# Mutating a nanobody against a transcobalamin-like domain

The target is a transcobalamin-like C-terminal domain-containing protein from Bacillaceae.

Target sequence: MKKWLFSFLVVLVMLTGCANDGEGASSEVTDPIDVDIIISLDNDAERLVDETLTVNDGANLLEVLTDEYDIEKTADGFIQSIEGHAQTSSAFWLFDVNGAPSEVGAGDVELSDGDDIHFDLHEYEG

Starting nanobody, numbered sequentially along the chain: QVQLQESGGGLVQAGGSLRLSCAKSGRGFSIFIMGWFRQAPGKEREFVAAIFWKSGTPNYADSVKGRFTILRDKGMNTAYLQMNSLEPEDTAVYYCAAILTGEETGKLSLFWGQGTQVTVSS

A model of the two together, with the target as the first chain:
């Protein structure tokens, strides 16, 4: 739903022509979508990341995160630390996809245009 | 009142097997994730395995992958940890942990079992 900005950006790039480092931007993302990523602490008391990423449609969430951020994880893809903030026995990195807690790990999420992804590290109490 | 009832620990020789179980009881909460942590003497509590309840997708610590299997029985609200090829380094108190969804609130909360001793002799 950002067709005005997308169209304006494409036109601007074409209008600036050969002065740019060559139209290379179009060759890197062939099936573009936009996803919103929030990474926060303590039930969104502090946001470490709040940005929109352009990725290929169907991109794997864990791969996107690993490419963009400082991630520590097990071989299974279970995230242990994001941006230097590690889990403990009572504080975990869990995440929502479009406002609902994900029922699978990040390595099993394929991204779609307009997805809202929100990781938060906080203490869980019973 | 939510309770996590653990069983299955004990003493076993190296190379042996044990099966832990953890049953959730009580109303007002649904299981979101269930699993185990362990704590060896003088060490911090560490992640062992967890299972997403609806999908059944398991996750393992690197140190146990290939030797331990986590399974769930949705009808019994029970998770199982099958521990094969046990090593003396697996000796610890194993704690069942569950992240439960409050059925009225949608809020996630963490609950712990009381712990089960596993001792692996060489």
């Amino acid at each position: 739903m950002k067709k005005w900005l997308f169209s304006f950006l494409v036109v601007l790039v074409m209008l600036t022509g050969c002065a740019n480092d060559g139209e290379g931007a179009s060759s890197e993302v062939t099936d573009p979508i936009d996803v919103d990523i929030i990474i926060s602490l303590d039930n969104d008391a502090e946001r470490l990341v709040d940005e929109t990423l352009t990725v290929n449609d169907g991109a794997n969430l864990l791969e996107v995160l690993t490419d963009e951020y400082d991630i520590e994880k097990t071989a299974d893809g279970f995230i242990q630390s994001i941006e230097g903030h590690a889990q403990t026995s009572s504080a975990f990195w869990l995440f929502d996809v479009n406002g609902a807690p994900s029922e699978v790990g990040a390595g099993d999420v394929e991204l779609s245009d307009g997805d809202d992804i929100h990781f938060d590290l906080h203490e869980y109490e019973g | 009142q939510v309770q996590l009832q653990e069983s299955g620990g004990g003493l076993v020789q190296a190379g042996g097997s044990l099966r832990l179980s953890c049953a959730k009881s009580g109303r007002g909460f649904s299981i979101f994730i269930m699993g185990w942590f362990r704590q060896a003497p003088g060490k911090e509590r560490e992640f062992v395995a967890a299972i997403f309840w609806k999908s059944g997708t398991p996750n393992y610590a690197d140190s146990v992958k290939g030797r331990f299997t986590i399974l769930r029985d949705k009808g019994m609200n029970t998770a199982y940890l099958q521990m094969n090829s046990l090593e003396p380094e697996d000796t610890a108190v194993y704690y069942c942990a569950a992240i439960l969804t409050g059925e009225e609130t949608g809020k996630l909360s963490l609950f712990w079992g009381q712990g089960t001793q596993v001792t692996v002799s060489s």

Every structure and binding outcome described here is a computational prediction, not a measurement.

1. What does F32T do in the nanobody's CDR1? The variant is predicted to bind more weakly than the starting design. F32 lies against the target's loop residues P101, S102 and E103, whereas the much smaller threonine only grazes S102. Elsewhere, the binder's I99 gains contact with target L94, while its L110 and W112 lose target S90 and S89, respectively. Threonine probably leaves too much of the loop uncovered, and the starting design remains the baseline.

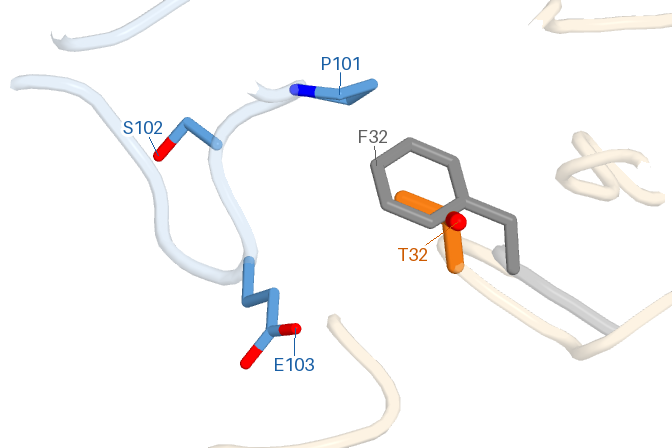
F32T beside target P101, S102 and E103, with the old side chain in gray, the new one in orange and target residues in blue. In every panel, a dashed line is a polar contact in that particular model; the text follows the consensus of the predictions, so the two can differ.

2. How does F52N fare in CDR2? It ranks far lower than the baseline. The phenylalanine rests on the target's E103, V104 and G105, further along the same loop. With asparagine, the prediction finds no reliable placement for the binder, so the new contacts cannot be interpreted. Losing a broad ring is a plausible cause, and F52 stays.

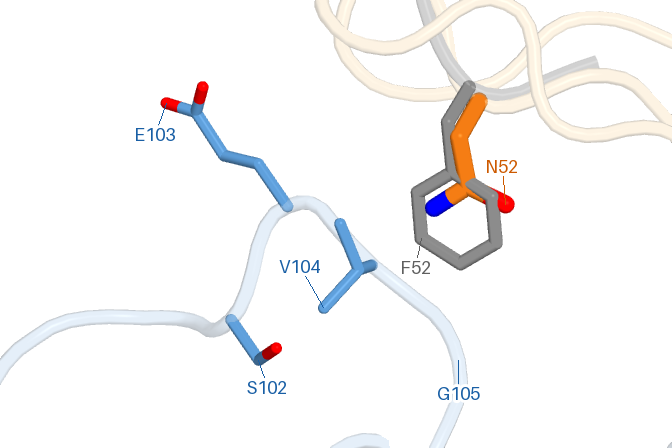
F52N with target S102, E103, V104 and G105.

3. What happens with N59F, also in CDR2? The modelled interface improves. The asparagine only brushes target D76 and F78, but phenylalanine settles against D76, G77, F78 and G105. Glycines have no side chain, so they leave backbone exposed for a nonpolar group to cover, and F78 offers a hydrophobic partner. That fuller packing likely explains the gain, and N59F joins the baseline.

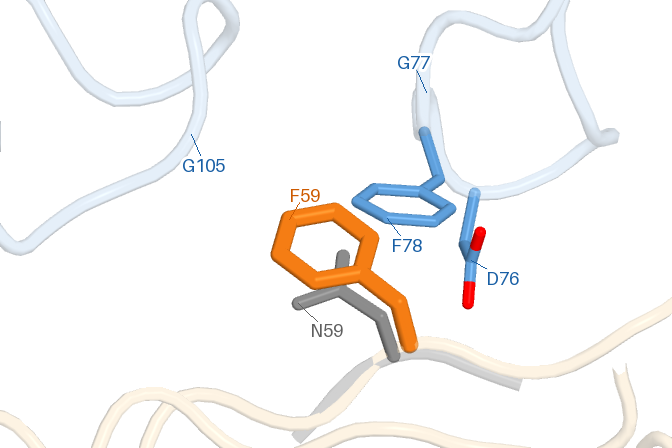
N59F with target D76, G77, F78 and G105.

4. How does a positive charge at this position, F59K, compare? It scores far below the baseline. Lysine keeps contact with target D76 and F78, hydrogen bonds to the D76 backbone and forms a salt bridge with target D108, but it gives up G77 and G105. The new polar interactions apparently cannot repay the lost packing and the cost of drawing a charge out of water. F59 is retained.

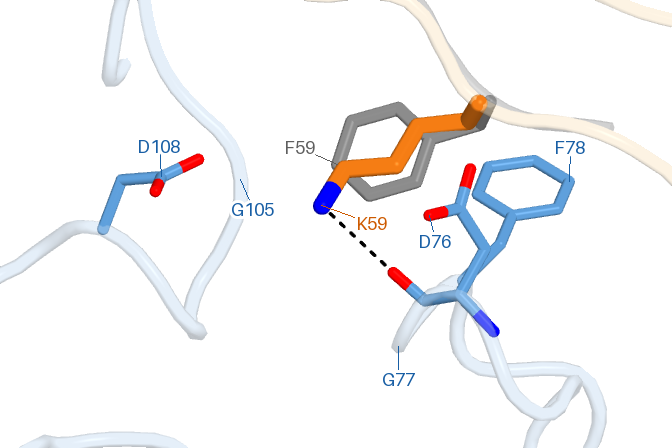
F59K with target D76, G77, F78, G105 and D108.

5. What comes of removing a CDR2 side chain with S55G? The variant is predicted to bind more tightly. Serine hydrogen bonds to the backbone of target E103, while glycine only skims E103 and V104. However, the binder's nearby T57 now forms hydrogen bonds with target D108, including one involving backbone. Glycine allows backbone angles that other residues disfavor, which may let CDR2 adjust and bring T57 into place. The baseline now carries N59F and S55G.

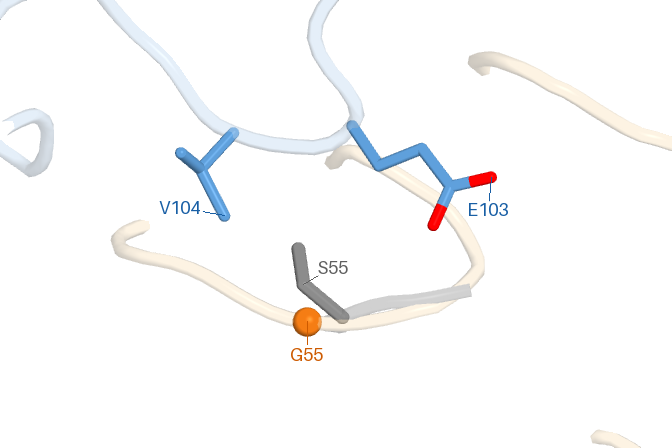
S55G with target E103 and V104.

6. With G55 in place, what does the reversion F59N do? It is predicted to be deleterious. Of the patch that phenylalanine covers on the target, D76, G77, F78 and G105, asparagine holds on to F78 alone. The benefit of a larger nonpolar side chain thus seems to persist alongside G55, and the baseline keeps F59.

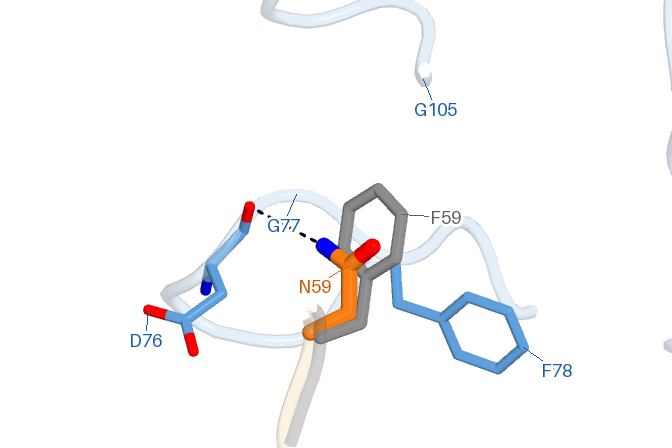
F59N with target D76, G77, F78 and G105.

7. What is the effect of P58Q, next door in CDR2? The modelled interface deteriorates. Neither proline nor glutamine does more than graze target D76, and the changes appear elsewhere: binder T57 loses its backbone hydrogen bond with target D108, and binder K65 stops packing against D76. Proline restricts the backbone, so it may help by holding its neighbors in position. P58 stays.

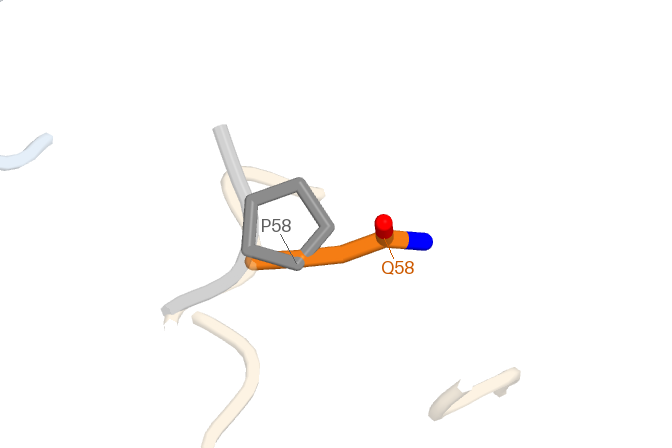
P58Q, with no target residue close enough to be drawn.

8. How does leucine do in CDR1, as F32L? This variant scores below the baseline. Leucine keeps contact with target E103 but loses P101 and S102. Binder I99 picks up target L94, while T57 loses its hydrogen bonds to target D108 and D62 leaves target T74. Hydrophobicity alone appears insufficient here, perhaps because a branched side chain cannot span the loop as a flat ring does. The mutation is dropped.

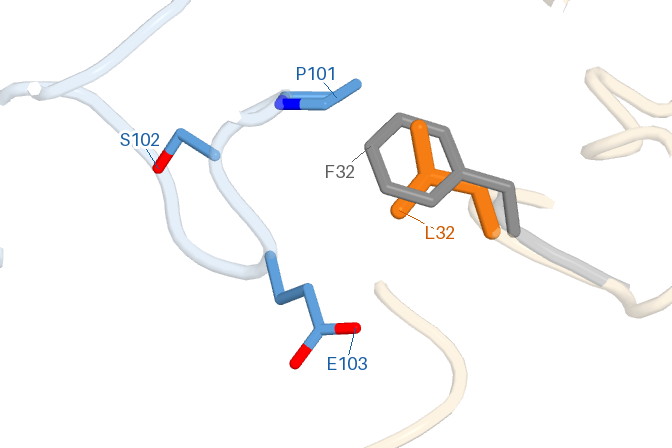
F32L with target P101, S102 and E103.

9. What does F52N do now that the baseline carries F59 and G55? It is predicted to bind much more weakly, as before. This time the contacts can be read: asparagine still touches target E103 and V104 but misses G105, which phenylalanine reaches. A short polar side chain probably covers this stretch too thinly, and the baseline is unchanged.

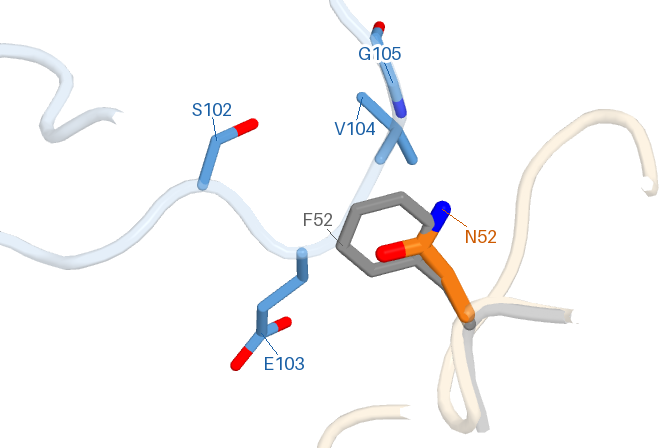
F52N in the updated baseline, with target S102, E103, V104 and G105.

10. What does adding a hydroxyl through F32Y do? The variant ranks lower. Tyrosine stays against target P101 and S102 and hydrogen bonds to the S102 backbone, but contact with E103 disappears, as do the hydrogen bonds between binder T57 and target D108. Accommodating the hydroxyl may shift the ring and disturb the wider fit. F32 remains, the only residue tested here that covers the whole stretch from P101 to E103.

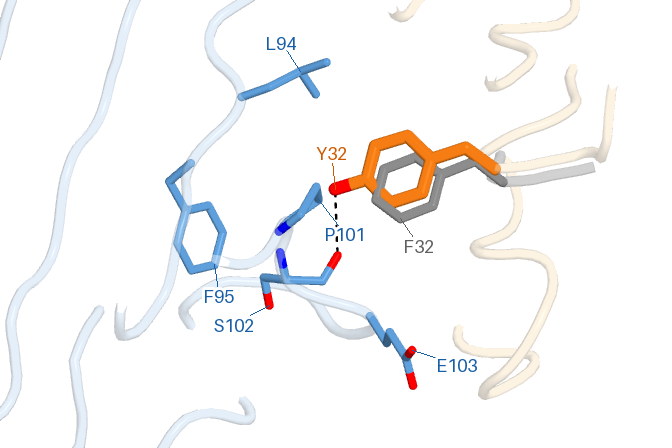
F32Y with target L94, F95, P101, S102 and E103.

11. How does the same chemical change play out in CDR2, as F52Y? It is predicted to be beneficial. Tyrosine lies against target E103, V104 and G105 just as phenylalanine does, with no new hydrogen bond, so the contacts do not explain the gain. They do show that the aromatic packing survives. F52Y enters the baseline alongside N59F and S55G.

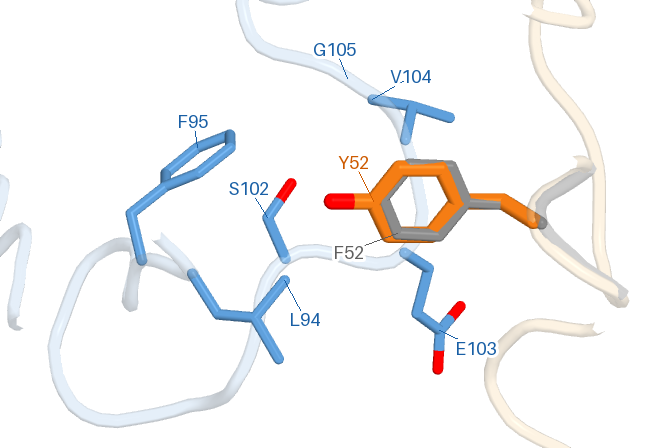
F52Y with target L94, F95, S102, E103, V104 and G105.

12. What about exchanging a ring for a branched side chain with F59L? The mutation is predicted to be neutral. Leucine preserves the packing on target D76, G77 and F78, though not on G105. In the binder's framework, Y60 gains a backbone hydrogen bond with target T74, and F37 loses contact with target S89. This suggests that position 59 needs nonpolar bulk more than aromaticity. With no clear gain, the baseline keeps F59.

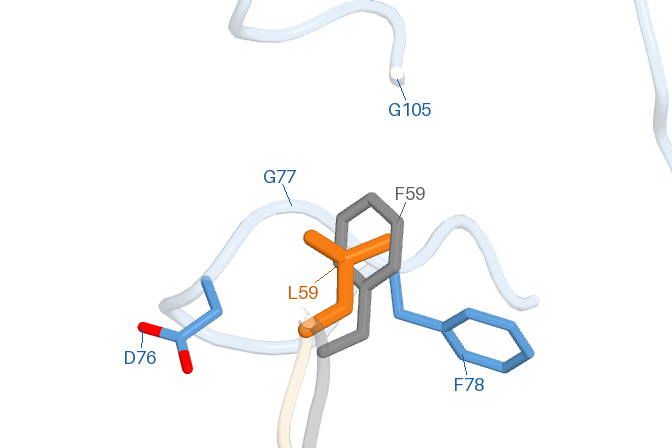
F59L with target D76, G77, F78 and G105.

13. What does F111Y do in CDR3? It scores below the baseline. Either ring rests on G126, the last residue of the target chain, and the hydroxyl finds no new partner. Over in CDR2, T57 loses its hydrogen bonds to target D108. That loss may contribute, although the local contacts do not reveal how the mutation would cause it. F111 is kept.

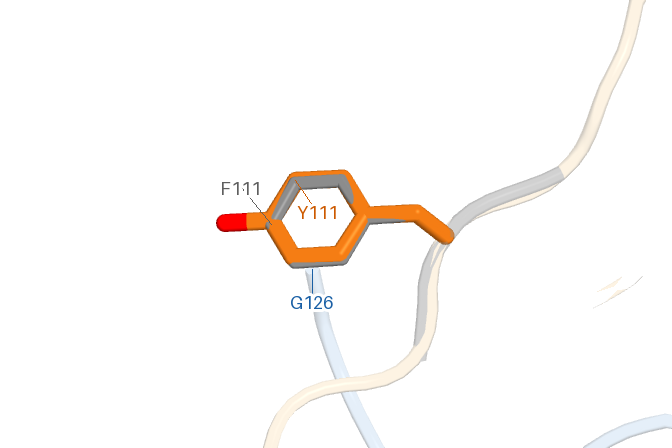
F111Y with target G126.

14. How does arginine fare in CDR2, as Y52R? The modelled interface deteriorates sharply. Tyrosine spans target E103, V104 and G105, while arginine retains only V104 and makes no salt bridge with the acidic E103. Binder L108 gains contact with target P101, but the hydrogen bonds from binder T57 to target D108 vanish. A flexible, charged side chain seems a poor substitute for the ring, so Y52 stays.

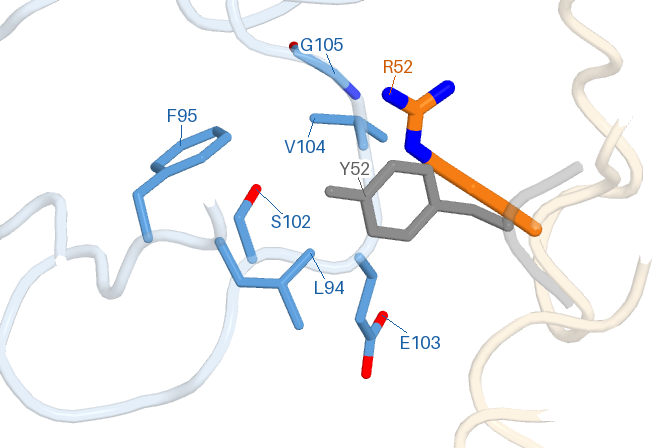
Y52R with target L94, F95, S102, E103, V104 and G105.

15. And what of lysine at the same position, Y52K? It ranks far lower than the baseline. Lysine touches target E103 and V104 and hydrogen bonds to the backbone of S102 and V104. It misses G105, however, and binder T57 loses its backbone hydrogen bond with target D108. Asparagine, arginine and lysine all fall short of G105, which supports the idea that a ring's broad coverage matters here. The baseline keeps Y52.

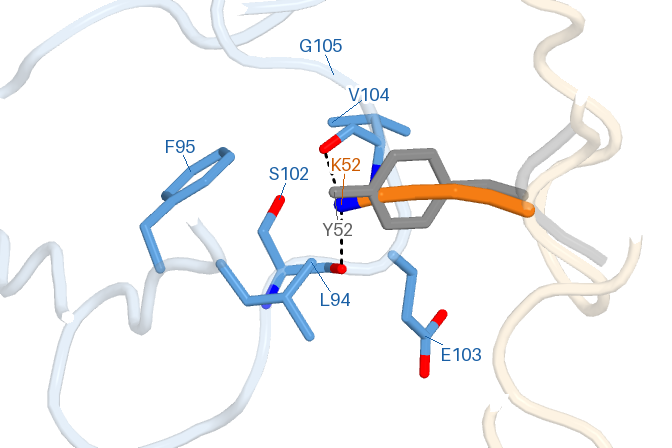
Y52K with target L94, F95, S102, E103, V104 and G105.

16. What does F59N do with both Y52 and G55 present? The variant is predicted to bind more weakly. Asparagine touches target F78 and hydrogen bonds to the backbone of D76, but the packing on D76, G77 and G105 is gone, and binder F37 loses target S89. As with lysine at this position, a hydrogen bond does not appear to replace nonpolar coverage. F59 is retained.

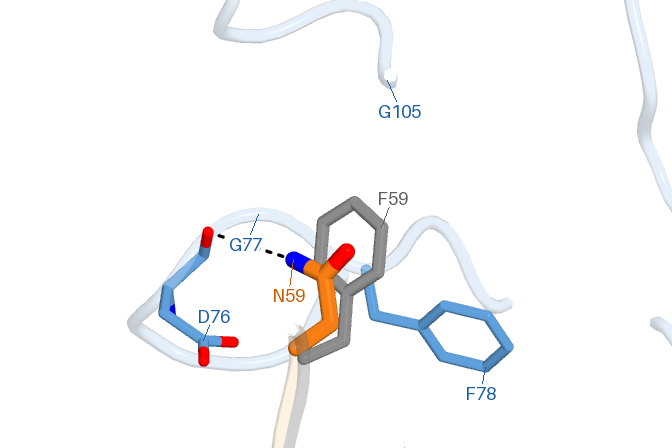
F59N in the baseline carrying Y52, with target D76, G77, F78 and G105.

The best design combines F52Y, S55G and N59F, all in CDR2. It ranks far higher than the starting nanobody, and its interface is predicted with confidence.

Final sequence: QVQLQESGGGLVQAGGSLRLSCAKSGRGFSIFIMGWFRQAPGKEREFVAAIYWKGGTPFYADSVKGRFTILRDKGMNTAYLQMNSLEPEDTAVYYCAAILTGEETGKLSLFWGQGTQVTVSS

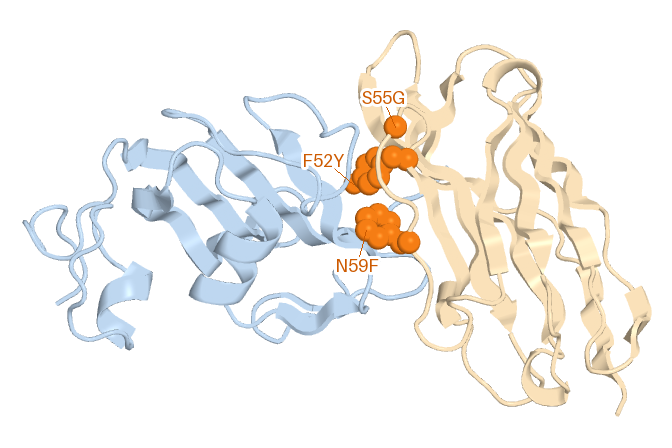
The whole final complex, with the target in pale blue, the binder in pale orange and side chains that differ from the start as orange spheres.

What does this target want from a binder? The predictions favor broad side chains laid over its loops. The target's P101 to G105 stretch is best served by phenylalanine at binder position 32 and an aromatic ring at 52, preferably tyrosine. The patch from target D76 to F78 calls for nonpolar bulk at 59, where phenylalanine and leucine do about equally well. Glycine at 55 and proline at 58 are favored too, probably because they help T57 hydrogen bond to target D108.

Other contacts support the modelled interface but are not tested by mutation. Binder K54 and K65 form salt bridges with target E103 and D76, respectively. Framework F47 meets target F78, F37 and W112 meet S89, and Y60 and D62 hydrogen bond around target A75 and D76. In CDR3, I99, L108 and L110 together cover target F92 and Y124, while L110 pairs with the backbone of E125 and G126.

The predictions argue against smaller side chains at 32, tyrosine at 32 or 111, glutamine at 58, and asparagine at 52 or 59. They most strongly disfavor stripping the ring from 52 or placing lysine at 59. Although the target is acidic, the models prefer close packing at these two positions over an added positive charge.